Biochemist: The target is UPF0102 protein SAMN02745118_01398 from Halanaerobiales: MMLSKQELGRLGEKLASKYLLKKEYQIIEQNYRCRLGEIDIIAYKDNYFIFVEVKAKQNQNFGLPQEEVDFRKQQKIQQVARYYISQNPDLNVDFRFDVIAILYQGDDDYQLSHLRNAFSVV

The starting nanobody, numbered sequentially along its chain, is: EVQLVESGGGLVKPGGSLRLSCAASGFPIGVFRMAWFRQAPGKEREFVSAISFPRRTHYADSVKGRFTISRDNAKNSLYLQMNSLRAEDTAVYYCARPLYYSKSFDEDVFDYWGQGTLVTVSS

The two are predicted to dock like this:
């Protein structure tokens, strides 16, 4: 059964969050928004802030969503991340950008790929 | 390993002030949500205040305007400035951190606790 675009997005973020928790990430923010844009998940692990873009598709054929984030989206995410970190300048932490791609196949059936360091700061 | 050690408790008269400290080790305090809870004799532990990245604060209605939560990332310490103290503020105060993300401030979502520091407000 096909989920709506909104339902699929919420499910994707829920699955991504469960995955990150199982991998011992701490989730700091979900659906962070500011004037510059938005970030799906902000997590922390091993002295890194990890800014996560979640991509979800439902497809009966197969194949995970492309993990690439287009250049304009990368720039927007980078701007939001820099703003977020600047709000507490006393912290000495690194940061990186990850992508979690999810293919929902129905019921409790899905595939998940986690691409660490999917793009860098320009 | 995660450790939380509270200090600064003591005896104070109504209307007085105290500043509690919580020294954290094993994690950078500025990244994680941190909270103060308190437990009066014969009562359940209750939420007092929380601070989250970057500087978001929450307060129980009973302490708003009188208590201020803060932290010092360089000293890896959490603070609770308590002003205009009342007899009902008498309690053991605890510093706490959750293991995992939660929007809730119920004590059940907090996994790491200090030993507590006693605050007594008495004439």
């Amino acid at each position: 059964m096909m989920l709506s675009k909104q339902e699929l997005g919420r499910l994707g973020e829920k699955l991504a969050s469960k995955y990150l928790l199982k991998k011992e990430y701490q989730i700091i923010e979900q659906n962070y928004r500011c004037r510059l844009g938005e970030i799906d998940i902000i997590a922390y692990k091993d002295n890194y802030f990890i800014f996560v873009e979640v991509k979800a598709k439902q497809n009966q054929n197969f194949g995970l969503p492309q993990e690439e984030v287009d250049f304009r989206k990368q720039q927007k995410i980078q701007q939001v991340a820099r703003y977020y970190i600047s709000q507490n300048p006393d912290l000495n932490v690194d940061f990186r950008f990850d992508v979690i791609a999810i293919l929902y196949q129905g019921d409790d059936d899905y595939q998940l790929s986690h691409l660490r360091n999917a793009f860098s700061v320009v | 390993e995660v450790q939380l050690v509270e200090s600064g408790g003591g005896l104070v008269k109504p209307g007085g002030s105290l500043r509690l400290s919580c020294a954290a080790s094993g994690f950078p305090i500025g990244v994680f949500r941190m909270a103060w809870f308190r437990q009066a004799p014969g009562k359940e532990r209750e939420f007092v205040s929380a601070i989250s990245f970057p500087r978001r604060t929450h307060y129980a209605d009973s302490v708003k305007g009188r208590f201020t939560i803060s932290r010092d990332n360089a000293k890896n310490s959490l603070y609770l400035q308590m002003n205009s103290l009342r007899a009902e503020d008498t309690a053991v105060y605890y510093c706490a951190r959750p293991l995992y993300y939660s929007k809730s401030f119920d004590e059940d979502v907090f996994d790491y606790w200090g030993q507590g520091t006693l605050v007594t407000v008495s004439s």

Structural biologist: Every structure and effect on binding here is a computed prediction, not a measurement.

Biochemist: The first trial puts P28L and V31L into the binder's CDR1 loop. What happens?

Structural biologist: The pair scores below the starting design, which remains our baseline, the best design so far. Neither version has a reliable placement on the target, so contacts cannot explain the drop.

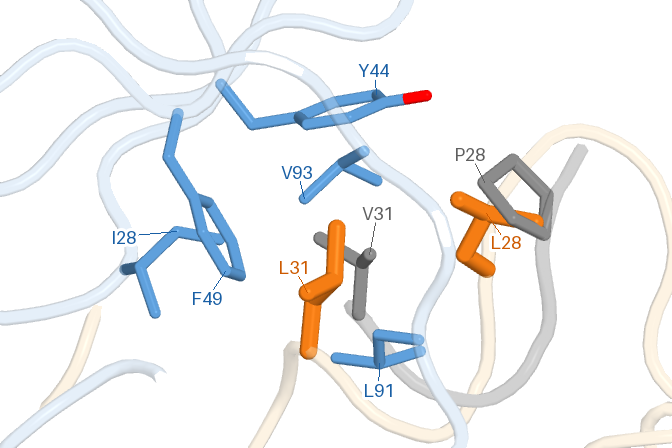
P28L and V31L near target I28, Y44, F49 and L91, with old side chains gray, new ones orange and target residues blue. Each close-up shows one of several predicted models, with close polar atoms joined by dashes; the text follows the consensus of the predictions, so the two can differ.

Biochemist: What about V31Y together with F53K in CDR2?

Structural biologist: That scores about level with the baseline and is not kept. The binder still has no convincing position, so we learn little about either site.

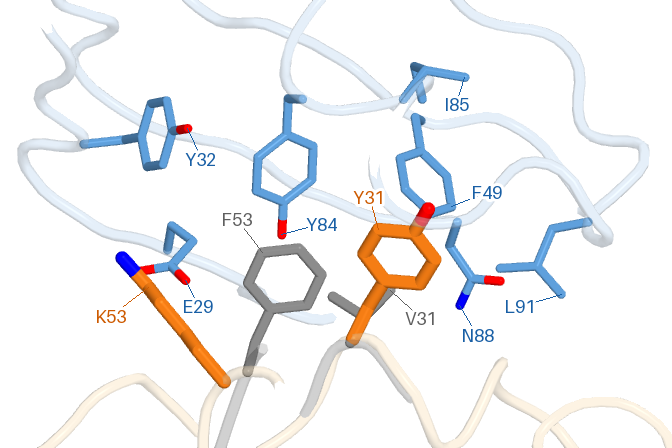
V31Y and F53K near target E29, F49 and Y84, with the old binder laid onto the new pose.

Biochemist: And F53M alone?

Structural biologist: This change is expected to enhance affinity, and it becomes the baseline. The binder now takes a defined position, with M53 against target F49, Y84, N88 and L91. Methionine is hydrophobic like phenylalanine but flexible, so it may fit this largely nonpolar patch better than a rigid ring or a charged lysine.

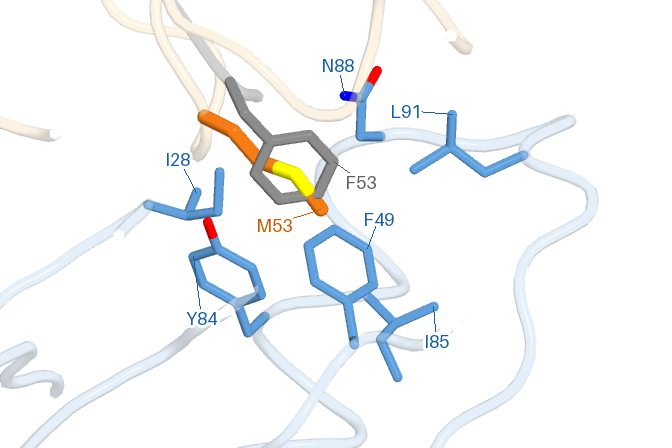
F53M among target F49, Y84, N88 and L91.

Biochemist: How does F32Y in CDR1 fare with R97W in CDR3?

Structural biologist: It scores far below the baseline, and the placement becomes uncertain. Binder F32 had rested on target Q26, I28 and Y44, while binder R97 only grazed Q26. An added hydroxyl or a bulky tryptophan could disturb the fit, but this trial cannot separate them.

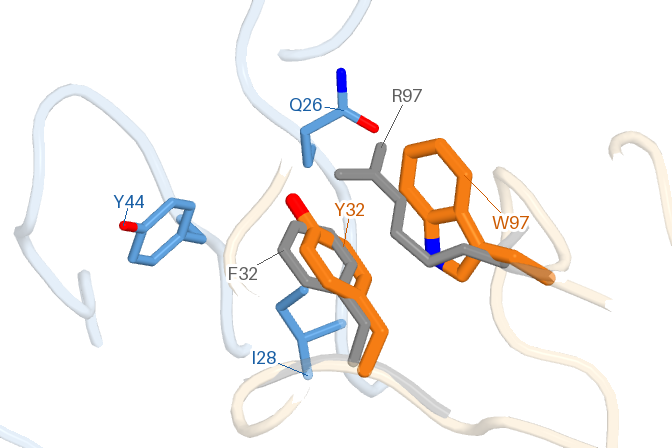
F32Y and R97W beside target Q26, I28 and Y44.

Biochemist: What do V31A and, in CDR3, Y100L do?

Structural biologist: Together they are expected to reduce affinity. Binder V31 nestles among target I28, Y44, F49 and L91, whereas the smaller alanine reaches only F49. Binder L100 keeps tyrosine's contact with target L21 and adds I27, but its neighbour Y101 loses a backbone hydrogen bond to I27. Either loss could contribute.

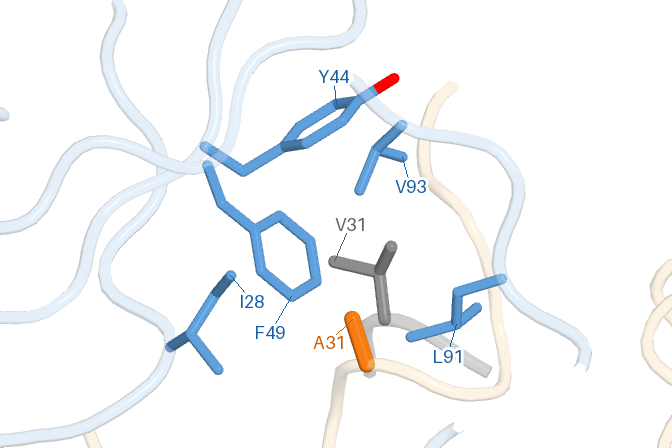
V31A among target I28, Y44, F49 and L91.

Biochemist: Suppose the change is F32T?

Structural biologist: It is expected to reduce affinity sharply, and no dependable binding arrangement remains. Threonine is short and polar, and probably cannot cover target Q26, I28 and Y44 as the phenyl ring does.

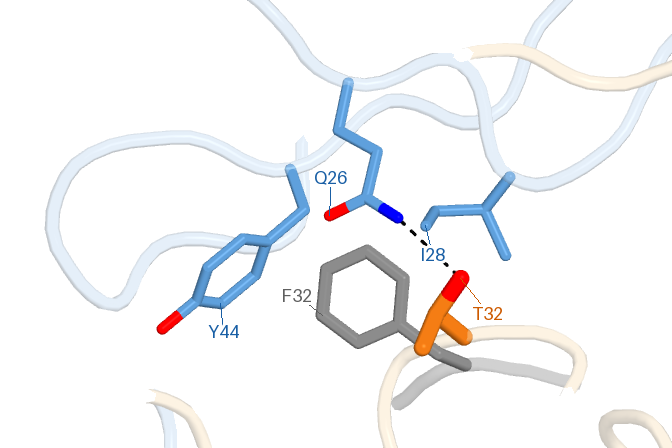
F32T beside target Q26, I28 and Y44.

Biochemist: What comes of Y101L in CDR3?

Structural biologist: Predicted affinity is essentially unchanged, and tyrosine stays. Both residues lie along target I27, I28, E29 and Q30, with a hydrogen bond from their backbone to that of I27. The aromatic ring seems dispensable when another sizeable hydrophobic group replaces it.

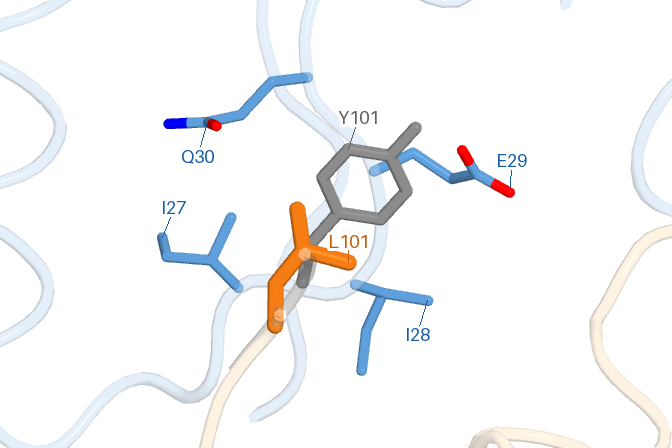
Y101L along target I27, I28, E29 and Q30.

Biochemist: And P28Y combined with R97G?

Structural biologist: The design scores far below the baseline and can no longer be placed reliably. Binder P28 had sat against target Y44 and V93, and binder R97 had brushed Q26. Removing proline and introducing glycine might both loosen the loops, though neither is tested alone.

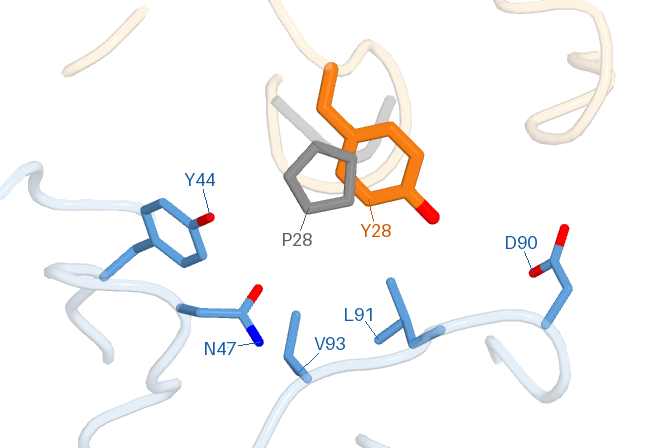
P28Y near target Y44, N47, L91 and V93.

Biochemist: How about V31P?

Structural biologist: Proline here is expected to reduce affinity greatly. Valine's fit among target I28, Y44, F49 and L91 gives way to an uncertain placement. Proline restricts the backbone and lacks an amide hydrogen, so it may alter the shape of CDR1.

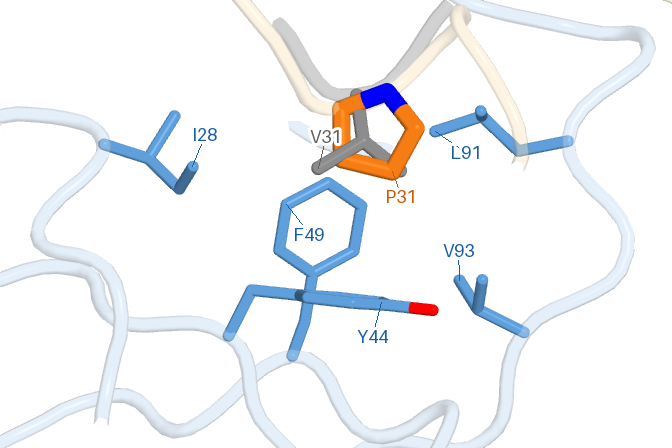
V31P among target I28, Y44, F49 and L91.

Biochemist: What happens with P28K plus D108E in CDR3?

Structural biologist: They score above the baseline, and both are carried forward. Where proline touched target Y44 and V93, binder K28 leans on target L91 and hydrogen-bonds to N47 and the backbone of N92. Lysine suits such a spot, having a nonpolar stem and a hydrogen-bond donor at its tip. Binder F32 loses touch with target Y44, and residue 108 makes no lasting contact in either form. The new bonds are a plausible explanation, but the changes are not separated.

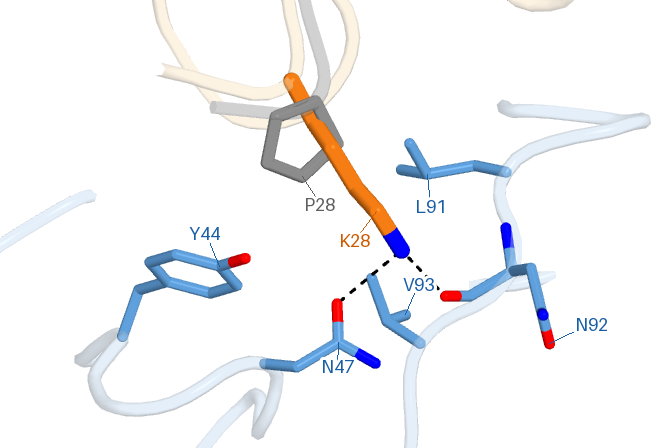
P28K beside target Y44, N47, L91 and N92.

Biochemist: What does Y101N do on that background?

Structural biologist: It scores far below the baseline. Tyrosine's coverage of target I27 through Q30 shrinks to I28, and the backbone hydrogen bond moves from I27 to I28. Binder R33 gains a salt bridge to target E29, but binder K28 and V31 both leave target L91. Since leucine was tolerated, small, polar asparagine may lack the nonpolar bulk that keeps CDR3 aligned with this target strand.

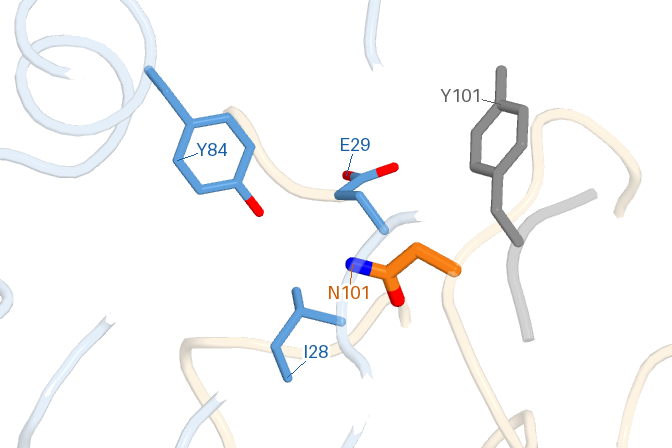
Y101N near target I28, E29 and Y84, with the old binder laid onto the new pose.

Biochemist: And F32Y by itself?

Structural biologist: It is expected to reduce affinity. Both rings lie against target Q26 and I28, so the contacts do not explain the difference. Perhaps the hydroxyl is partly buried without a partner.

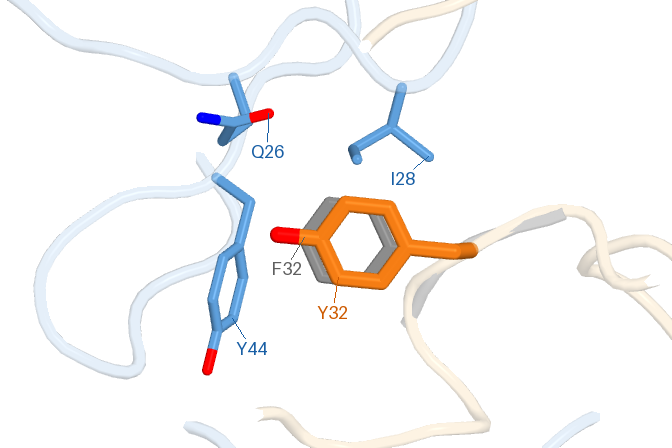
F32Y beside target Q26, I28 and Y44.

Biochemist: What if V31P is paired with L99E in CDR3?

Structural biologist: That scores far below the baseline. This time proline sits against target Y44, F49 and L91, but misses I28, and binder G30 loses its backbone hydrogen bond to target N88. Binder residue 99 only skims target Q26 either way. A distorted CDR1 would fit both proline trials, although the added charge may also matter.

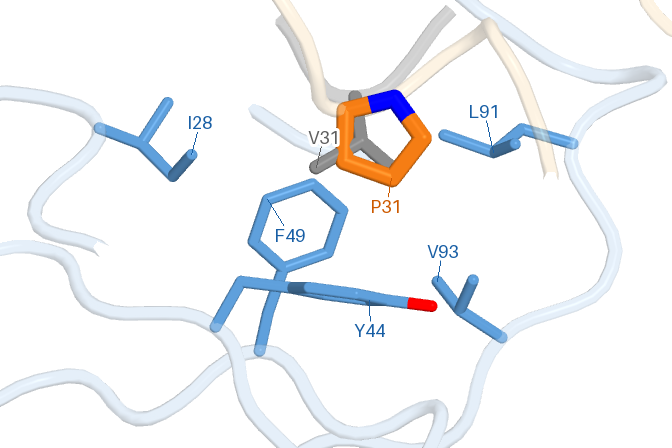
V31P near target I28, Y44, F49 and L91.

Biochemist: How does Y100N turn out?

Structural biologist: It is expected to enhance affinity and joins the baseline. Tyrosine made only glancing contact with target L21 and I27. Asparagine settles against L21 and hydrogen-bonds to the I27 backbone, while the backbone of binder L99 gains a bond to target Q26. A compact polar side chain seems well suited to the exposed backbone of this strand.

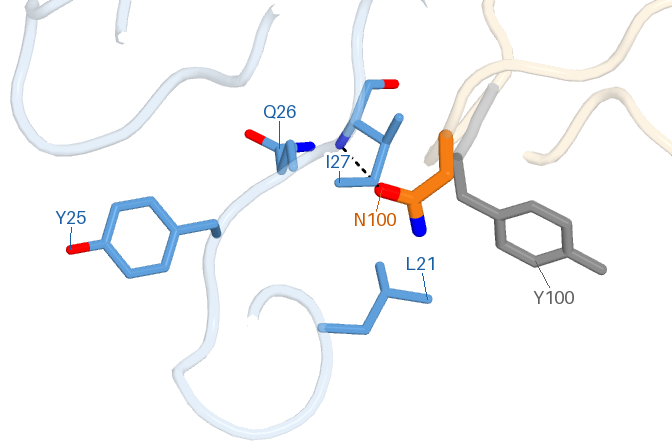
Y100N beside target L21, Q26 and I27.

Biochemist: What about M53H and R55H, both in CDR2?

Structural biologist: They score on a par with the baseline and are not adopted. Binder M53 by now rests on target Y84 and Q87; histidine contacts Y84 and N88 and bonds to the Y84 backbone. Meanwhile, binder R55's hydrogen bond to target Y83 gives way to a faint contact with Q87. Gains and losses may cancel.

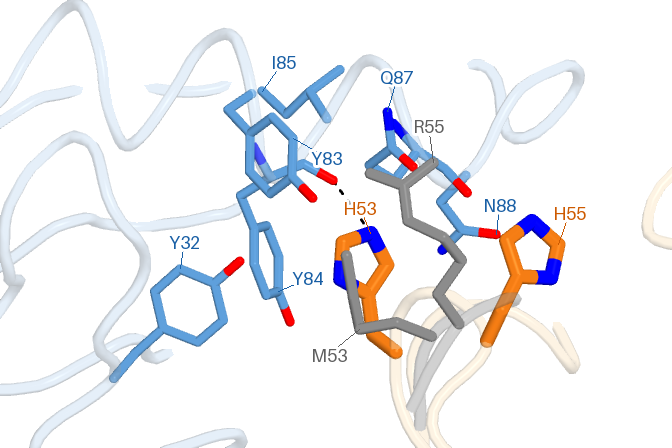
M53H and R55H near target Y83, Y84, Q87 and N88.

Biochemist: And G30I in CDR1?

Structural biologist: That scores below the baseline. Isoleucine reaches target F49 and L91, but glycine's backbone hydrogen bond to N88 disappears. Binder V31 also loses target F49, and binder K28 loses its hold on L91 and N92. The new side chain appears to displace its neighbours from surface they already covered.

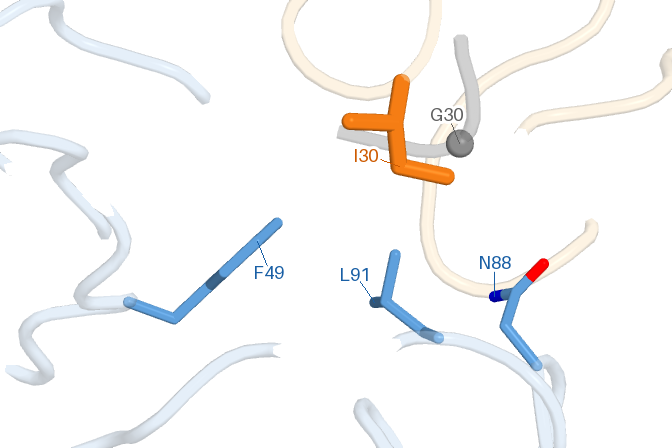
G30I beside target F49, N88 and L91.

Biochemist: What is the effect of P98L with K103D in CDR3?

Structural biologist: The pair is expected to enhance affinity and is kept. Neither position contacts the target consistently, before or after, and binder L99 loses its backbone bond to target Q26, so the contacts do not account for the gain. Loop shape or overall charge might be involved.

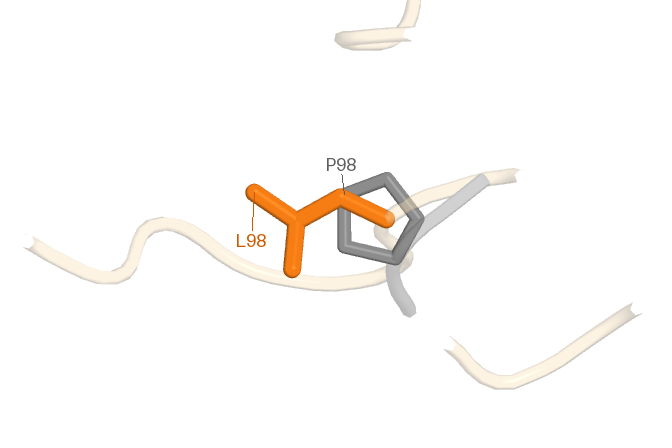
P98L, with no target residue close enough to be drawn.

Biochemist: And D106S in the same loop?

Structural biologist: Expected affinity stays about the same, so aspartate remains. Neither side chain engages the target steadily, which fits the lack of effect.

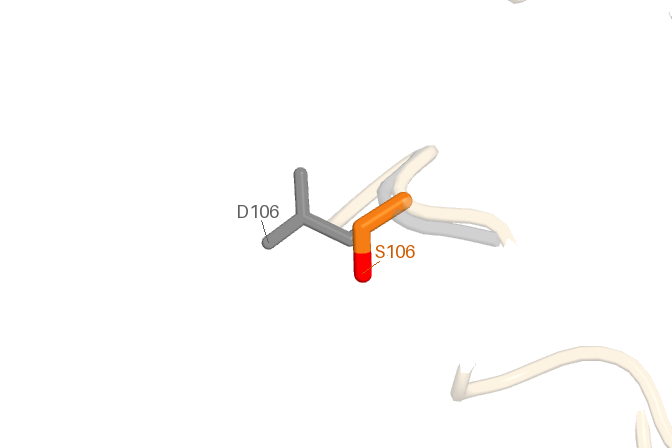
D106S, with no target residue near enough to show.

Biochemist: Which design comes out best overall?

Structural biologist: The one carrying P28K, F53M, P98L, Y100N, K103D and D108E. It scores far above the start, though confidence in its predicted interface is only moderate. Its sequence is: EVQLVESGGGLVKPGGSLRLSCAASGFKIGVFRMAWFRQAPGKEREFVSAISMPRRTHYADSVKGRFTISRDNAKNSLYLQMNSLRAEDTAVYYCARLLNYSDSFDEEVFDYWGQGTLVTVSS

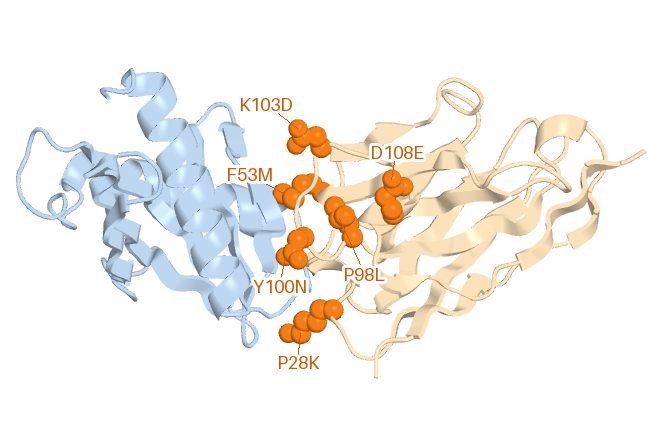
The final complex, with the target pale blue, the binder pale orange and side chains that differ from the start as orange spheres.

Biochemist: So what does this target want from a binder?

Structural biologist: The predictions favor hydrophobic packing bordered by hydrogen bonds, many involving backbone. In CDR1, that means valine at 31 and phenylalanine at 32 over the patch formed by target I28, Y44, F49 and L91. Glycine at 30 leaves its neighbours room and bonds to target N88, while lysine at 28 reaches target N47 and the backbone of L91 and N92.

In CDR2, they favor methionine over phenylalanine at 53, against target Y84 and Q87, with histidine tolerated alongside R55H. In CDR3, they favor asparagine at 100 and tyrosine or leucine at 101, both positions bonding to the backbone of target I27. Binder R56 forms a salt bridge with target E29, and framework N73 bonds to target N88 and P89, but neither binder position is varied.

The predictions argue against tyrosine or threonine at binder position 32, proline at 31, isoleucine at 30 and asparagine at 101. Shrinking V31 or replacing R97 also looks risky, although that evidence comes only from paired changes.